# Fitting a nanobody to the loops of a nucleic acid ligase

The chemical problem at this site was to satisfy a surface made largely of loops, where proline, tryptophan and leucine lay among charged side chains and exposed backbone. A binder had to cover the greasy parts without stranding the polar ones. The target was a 3'-phosphate/5'-hydroxy nucleic acid ligase from Actinomycetes, possibly just one domain of it, and the binder was a nanobody, numbered sequentially along its chain.

Target sequence: METDSLPVRLPGARADTLMWARVEDVEQQALDQLRNISRLPWVHGLRVMPDVHLGKGATVGSVVAMRNAVSPAAVGVDIGCGMQAVRTSLTTADLPDDLHALRLAVEKAIPVGFSAHKSMPDVRRLGLNHGRFAGWDRFWERFGALHDDVQDRERKAKQQMGSLGGGNHFLELTSDDEGQVWLMLHSGSRNIGKEIAERHIYKAKGLDHNLGLPDRDLAVFLAGTAEMDAYLSDLYWAQEYAARNRAVMRTSVSNETLGKRSKGGLPAG

Starting nanobody: QVQLQESGGGLVQPGGSLRLSCAASGTLANVFLLGWYRQAPGKERELVASINNDGRTLYAESVEGRFTISRDNVKNTLYLQMNSLKPEDTAMYYCRDYTGSSWGQGTQVTVSS

Here is the predicted structure of the unmutated complex.
């Protein structure tokens, strides 16, 4: 019985749609959404996770395989969002009993929410002017090639470099089962990534091949067009921004945590 | 760049059928997405149907079940079979590949009693 064995195929879908959930356990509106997405000419397949439910545009818990197409709304506004785990030099034995001073030092180093730096952090002083993250001048020169409507955002993008933002972004210290302390960082491309994404989402919705979509949030750019080339160029810049943003935050926090050692008769904690 | 020419329009009564043709000046086999569009007087142009190079199709809700898009890569022709025509289907019809920069003259479909 297909209902007793996963994955199952979604009945009525055109593109190959495999589900790691039983069809009877998924709300009808989500099933209808998956069927509509499966019928799009650029959709090659769908893979549906157990947490599936109705979403805006694309169904939550689905992976949509497209050919010759990219959906800027499905990529989302938090371009380059990712998680990084950094092994510190600390063990749990190195941590003070009261972590308040450490938390305050991290909060001073990393602006959160709407907060930003007064100016871009000194990447040379952080040691980020060589290796993987060399080439800051060339990176910022490429800002001029971004979508015309974000050109007035360069100062804000520089001020937000090395800042966390809000939402589901976080920075935390955690330990593993051997007592090793790790820095866990989840962050993205800040305001500039959102502005880039929104402008391209708007542009995609106006393209002729998207006019017949059941939901304009499914709008795509197609390969071989200037619109797709422009989007991908901006997307790659914003992804690099997000990676550089994480490197600045990681290095800033590492400097603050290494600088908080006990001296003399002071408690470690 | 493939050039496309529409034909097959005309005057038809409600409930009637027409088959529109879109002849290409070059090969269609390499064109990922082809579409039929229409524009009624005083209205914005809308997508009627599209078809990719694997035969996957998308239809506007207003025509689904009544219209059929197809492509013949041997004859280099895109078709729109229109059945059960209604007065609201009256429009100028255009075909286009997804990379096209300009619209042709189109072919007029008029559904009138």
């Amino acid at each position: 019985m297909e209902t007793d064995s996963l994955p199952v195929r979604l009945p009525g879908a055109r593109a190959d749609t495999l589900m790691w959930a039983r069809v009877e356990d998924v709300e009808q509106q989500a099933l209808d959404q998956l069927r509509n997405i499966s019928r799009l000419p650029w959709v090659h397949g769908l893979r549906v996770m157990p947490d599936v439910h109705l979403g805006k545009g694309a169904t939550v818990g689905s992976v949509v395989a497209m050919r010759n197409a990219v959906s800027p709304a499905a990529v989302g506004v938090d371009i380059g969002c990712g998680m990084q785990a950094v092994r510190t030099s600390l063990t749990t034995a190195d941590l003070p009993d009261d972590l308040h001073a450490l938390r305050l030092a991290v909060e001073k180093a990393i602006p959160v929410g709407f907060s930003a730096h007064k100016s871009m952090p000194d990447v040379r002083r952080l040691g980020l002017n060589h290796g993987r993250f060399a080439g800051w001048d060339r990176f910022w020169e490429r800002f001029g090639a971004l979508h015309d409507d974000v050109q007035d955002r360069e100062r804000k993008a520089k001020q937000q470099m090395g800042s966390l933002g809000g939402g589901n972004h976080f920075l935390e210290l955690t330990s593993d089962d051997e007592g090793q302390v790790w820095l866990m960082l989840h962050s993205g491309s800040r305001n500039i990534g959102k502005e880039i994404a929104e402008r391209h989402i708007y542009k995609a919705k106006g393209l002729d091949h998207n006019l017949g979509l059941p939901d304009r949030d499914l709008a795509v750019f197609l390969a071989g067009t200037a619109e797709m080339d422009a989007y991908l160029s901006d997307l790659y810049w914003a992804q690099e921004y997000a990676a550089r943003n994480r490197a600045v935050m990681r290095t800033s926090v590492s400097n603050e945590t290494l600088g908080k050692r006990s001296k003399g008769g002071l408690p470690a904690g | 760049q493939v050039q496309l020419q529409e034909s097959g329009g005309g005057l038809v009564q409600p409930g009637g059928s027409l088959r529109l043709s879109c002849a290409a000046s070059g090969t269609l086999a390499n064109v990922f997405l082809l579409g039929w569009y229409r524009q009624a007087p005083g209205k914005e142009r809308e997508l009627v149907a599209s078809i990719n190079n694997d035969g996957r199709t998308l239809y506007a809700e207003s025509v689904e079940g009544r219209f059929t898009i197809s492509r013949d890569n041997v004859k280099n022709t895109l078709y729109l079979q229109m059945n059960s025509l209604k007065p609201e289907d009256t429009a100028m019809y255009y075909c286009r590949d997804y990379t096209g920069s300009s619209w042709g003259q189109g072919t007029q479909v008029t559904v009138s009693s």

All the structures and binding effects here came from computation, not experiment.

## CDR3 and CDR1 at the nonpolar patches

The first candidate was Y98F, in CDR3. The binder's Y98 lay against the target's L222, A223 and T225 and hydrogen-bonded to the A223 backbone. What Y98F did to predicted binding was weaken it. The variant could not be placed reliably, but since phenylalanine lacks only the hydroxyl, a ring here may have needed that polar anchor.

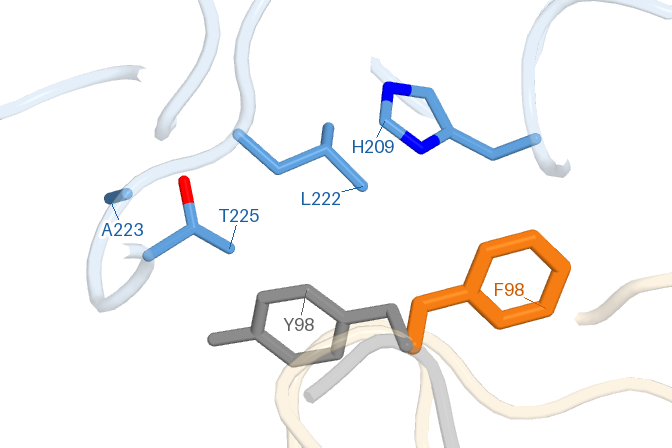
Y98F near the target's L222, A223 and T225, with the old side chain gray, the new one orange and target residues blue. These views use one predicted model apiece and draw its polar contacts as dashes; the text goes by what most predictions agree on, which may be fewer bonds.

Y98H replaced the same tyrosine with a smaller, more polar ring. The effect on computed affinity was strongly detrimental, and no dependable pose emerged. Histidine perhaps reproduced neither the reach nor the packing of tyrosine.

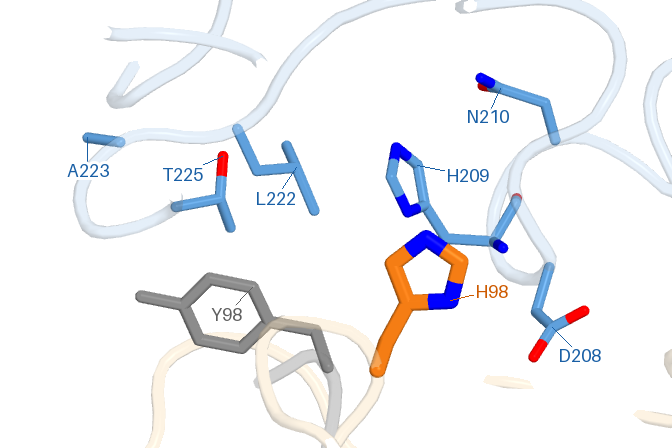
Y98H, laid onto the earlier pose, near the target's H209, L222 and A223.

In CDR1, L33I changed a leucine that rested on the target's P41 and W42. With this swap, recognition of the target was predicted to deteriorate sharply. The binding mode became uncertain; isoleucine is just as greasy but branches closer to the backbone, so shape probably mattered here.

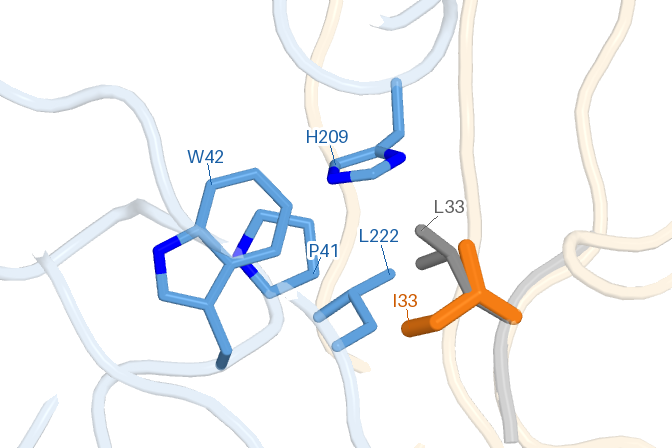
L33I, laid onto the earlier pose, beside the target's P41 and W42.

Y98E exchanged the tyrosine on the target's L222, A223 and T225 for a flexible acid. The swap strengthened predicted binding, and this candidate became the running best. E98 only grazed the target's H209 and L222. Elsewhere, the binder's T99 settled against T225, while its N52 lost packing against P41. These contacts did not readily explain the gain.

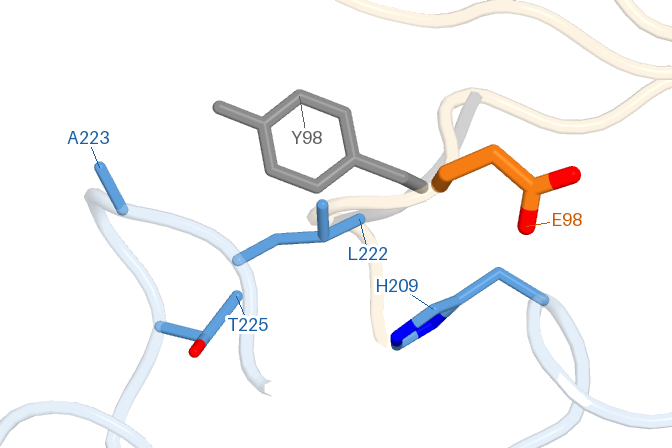
Y98E among the target's H209, L222, A223 and T225.

The next candidate combined F32L, L33F and E98L. The binder's F32 lay against the target's W42 and N68, L33 now touched L222 as well as P41 and W42, and E98 brushed H209 and L222. The effect on modelled affinity was severely detrimental. With three changes and no trustworthy pose, no single swap could be blamed.

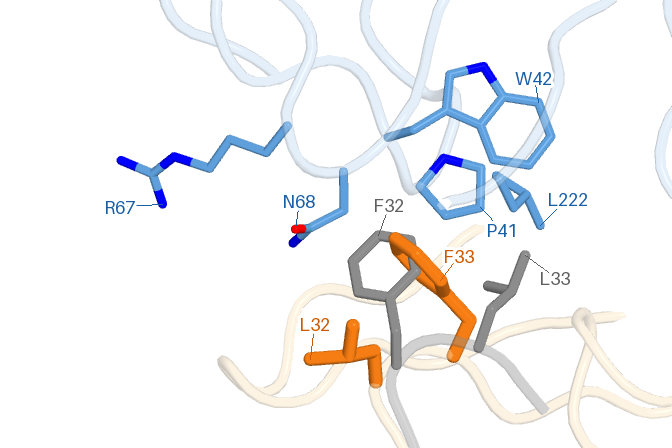
F32L and L33F near the target's P41, W42, N68 and L222.

## Charged contacts and the aromatic at position 32

D54E lengthened a CDR2 acid that had no steady contact with the target. Recognition was expected to continue essentially unaltered, and the running best kept D54. E54 did form a salt bridge with the target's R67, but an exposed ion pair may barely repay the cost of shedding water and ordering a side chain.

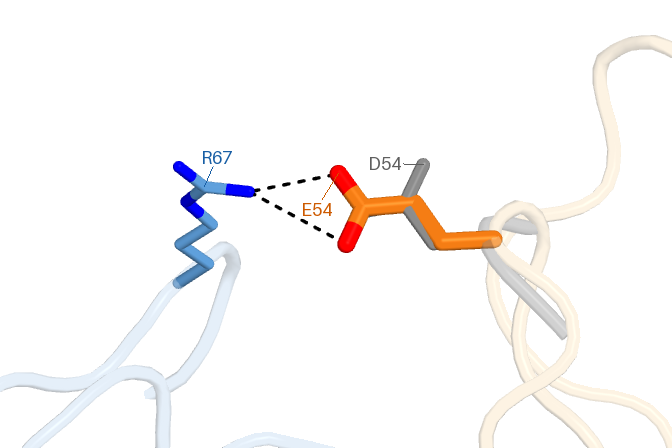
D54E beside the target's R67.

F32L, now alone, removed the ring that met the target's W42 and N68. What it did to predicted binding was weaken it greatly. The pose was unresolved, but leucine plausibly lacked the broad, flat face that phenylalanine offered to the tryptophan.

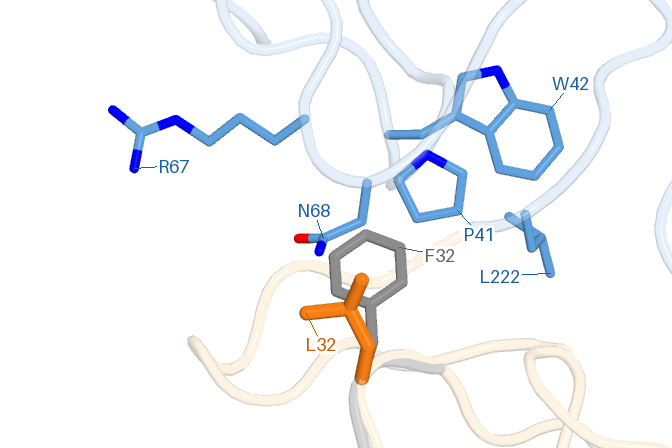
F32L, laid onto the earlier pose, near the target's W42 and N68.

R96Y replaced the CDR3 arginine that formed a salt bridge with the target's D208. The computed effect on affinity was heavily detrimental, with no reliable placement. Tyrosine cannot balance an aspartate's charge, so losing that pairing was the likely cause.

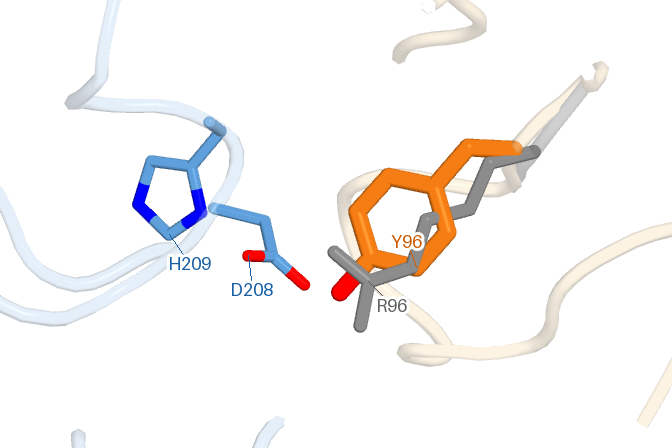
R96Y, laid onto the earlier pose, by the target's D208 and H209.

## Across the CDR loops

L33V, T57R and E98D came together. The binder's L33 touched the target's P41, W42 and L222, T57 had a backbone hydrogen bond to R14, and E98 skimmed H209 and L222. Recognition was predicted to deteriorate badly, leaving the pose in doubt. Valine shared isoleucine's early branching, and the new arginine may have been repelled by R14, but neither effect was isolated.

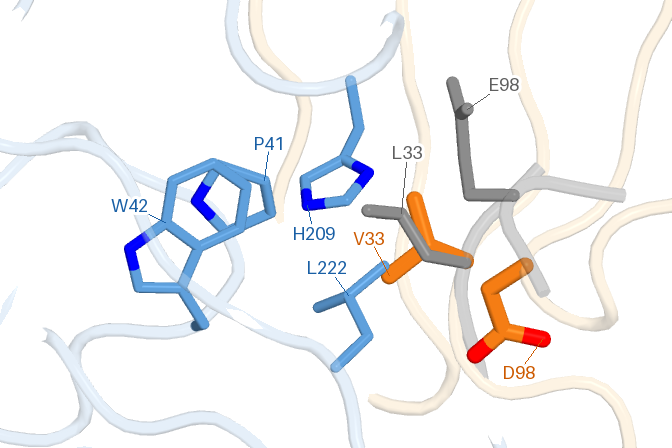
L33V and E98D, laid onto the earlier pose, near the target's P41, W42, H209 and L222.

The candidate with L33F, N52S and R96T altered that same leucine, an asparagine hydrogen-bonded to the backbone of the target's P41, and the arginine paired with D208. Together they greatly weakened modelled binding. No convincing complex emerged. Removing the positive charge again was one plausible contributor, though either other swap could also have hurt.

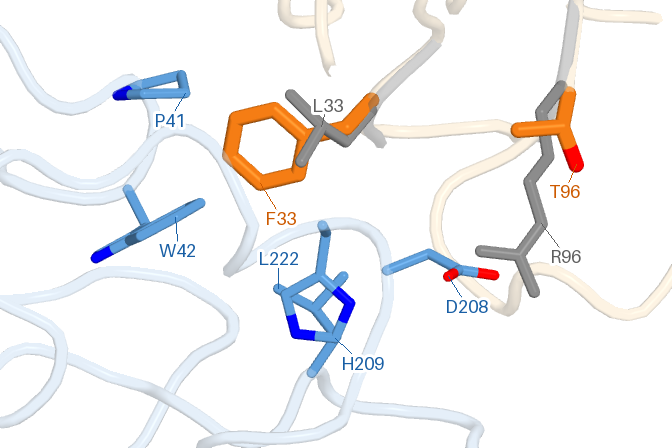
L33F and R96T, laid onto the earlier pose, near the target's P41, W42 and D208.

S50V, N52D and T99H changed a serine that just reached the target's P41, the asparagine bonded to that proline's backbone, and the threonine against T225. Their joint effect on predicted affinity was strongly detrimental, and the geometry was uncertain. Aspartate cannot donate a hydrogen bond to a backbone carbonyl as asparagine can, but crowding by valine or histidine was also possible.

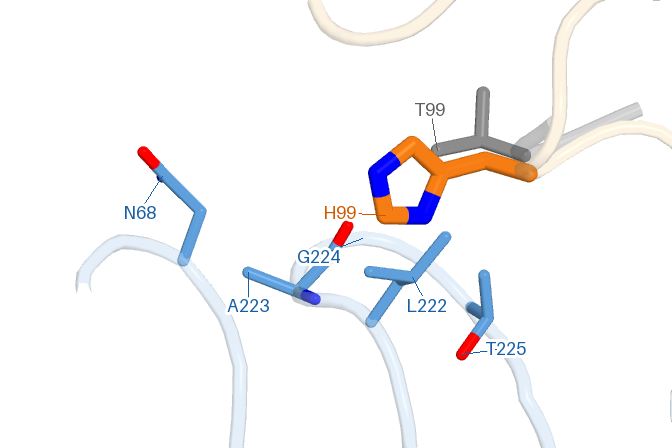
T99H, laid onto the earlier pose, near the target's A223, G224 and T225.

Next came F32Y, T57Y and L58Q. The binder's F32 met the target's W42 and N68, T57 made its backbone bond to R14, and L58 leaned on P41. Recognition was expected to deteriorate. Without a firm pose, I could only suspect that added polarity at 32 and 58 suited the nonpolar patch poorly, or that tyrosine was too bulky at 57.

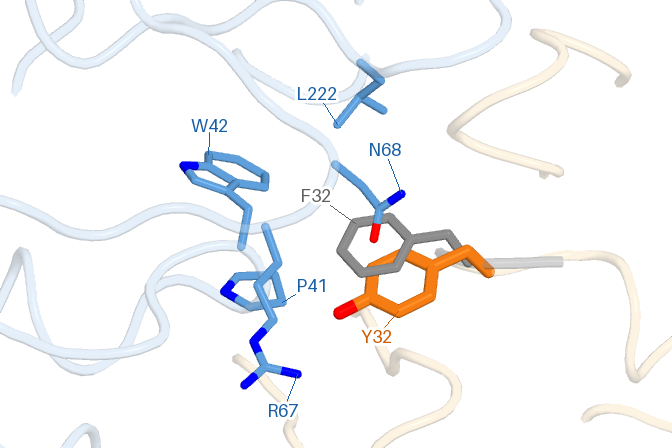
F32Y, laid onto the earlier pose, near the target's W42, R67 and N68.

E98N put a shorter, neutral amide in place of the glutamate lightly touching the target's H209 and L222. It weakened predicted binding considerably and gave no credible pose. Polarity alone was evidently insufficient. Glutamate's charge, length or both may have mattered, although its sparse contacts could not show how.

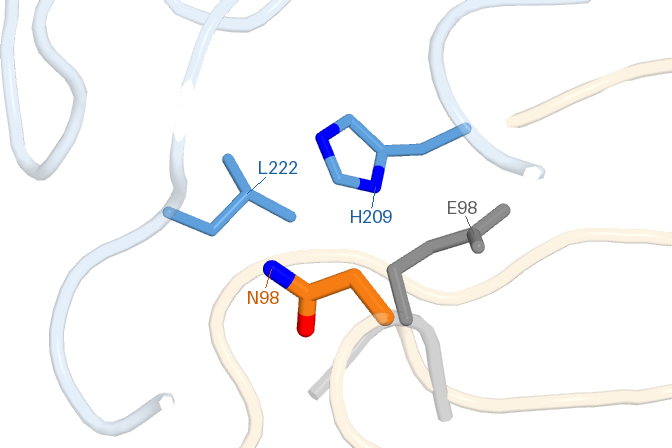
E98N, laid onto the earlier pose, near the target's H209 and L222.

## The polar rim of the site

N53D added a charge to a CDR2 position with no steady target contact. The effect on computed affinity was beneficial, and this candidate became the running best, retaining E98. D53 formed a salt bridge with the target's R67, and the binder's F32 now lay against that arginine too, while T57 lost its backbone bond to R14. The acid probably helped both by complementing the charge and by holding R67 near the ring.

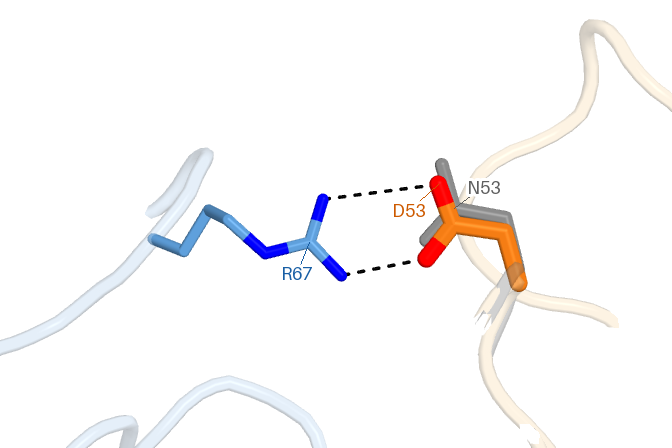
N53D beside the target's R67.

D54E, T57A and S101K were then made together. By now the binder's D54 also paired with the target's R67, T57 only brushed R14 and R39, and S101 in CDR3 had no lasting contact. Recognition was predicted to improve, and all three swaps were carried forward. E54 kept the R67 bridge, A57 remained marginal, and K101 formed a new salt bridge with the target's E227. The binder's T99 shifted from T225 to G224. The new ion pair was an attractive explanation, particularly as D54E had been neutral earlier, but no candidate tested S101K alone.

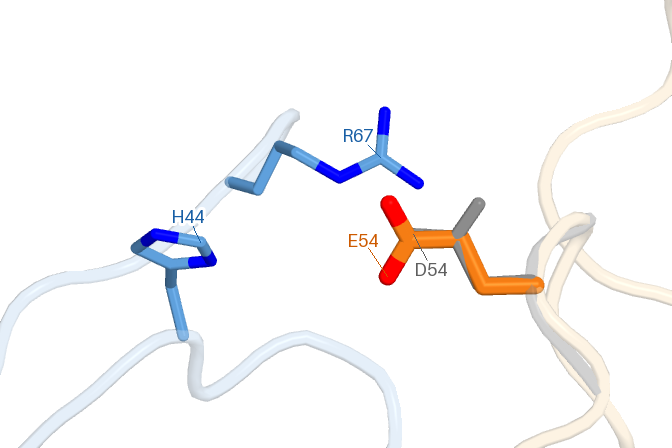
D54E near the target's H44 and R67.

## What the target wanted

That candidate was the overall best, carrying N53D, D54E, T57A, Y98E and S101K. Its predicted binding was far better than that of the starting nanobody, though the modelled interface was only moderately certain.

Final nanobody: QVQLQESGGGLVQPGGSLRLSCAASGTLANVFLLGWYRQAPGKERELVASINDEGRALYAESVEGRFTISRDNVKNTLYLQMNSLKPEDTAMYYCRDETGKSWGQGTQVTVSS

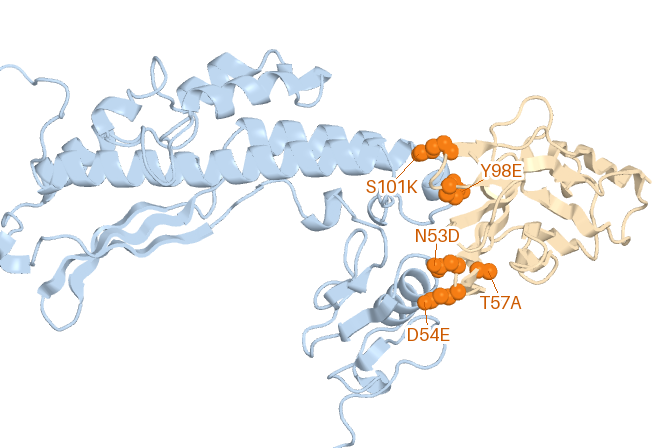
The whole final complex, with the target pale blue, the binder pale orange and side chains that differ from the start as orange spheres.

The predictions favored a closely fitted nonpolar core, with the binder's F32 and L33 over the target's P41, W42 and L222. Position 32 preferred an aromatic ring to leucine, and 33 preferred leucine to its isomer. The binder's L58 against L40 and P41, its N52 bonded to the P41 backbone, and its framework Y37 bonded to the backbone of D208 and H209 supported that core, although none was varied alone.

Around the core, the predictions favored complementary charges: arginine at binder position 96 for the target's D208, an acid at 53 for R67, accompanied by either acid at 54, and, less certainly, lysine at 101 for E227. At 98 they favored glutamate near the target's H209, for reasons the contacts left unclear. They argued against reshaping the CDR1 pair, removing the charge at 96, or placing phenylalanine, histidine or asparagine at 98.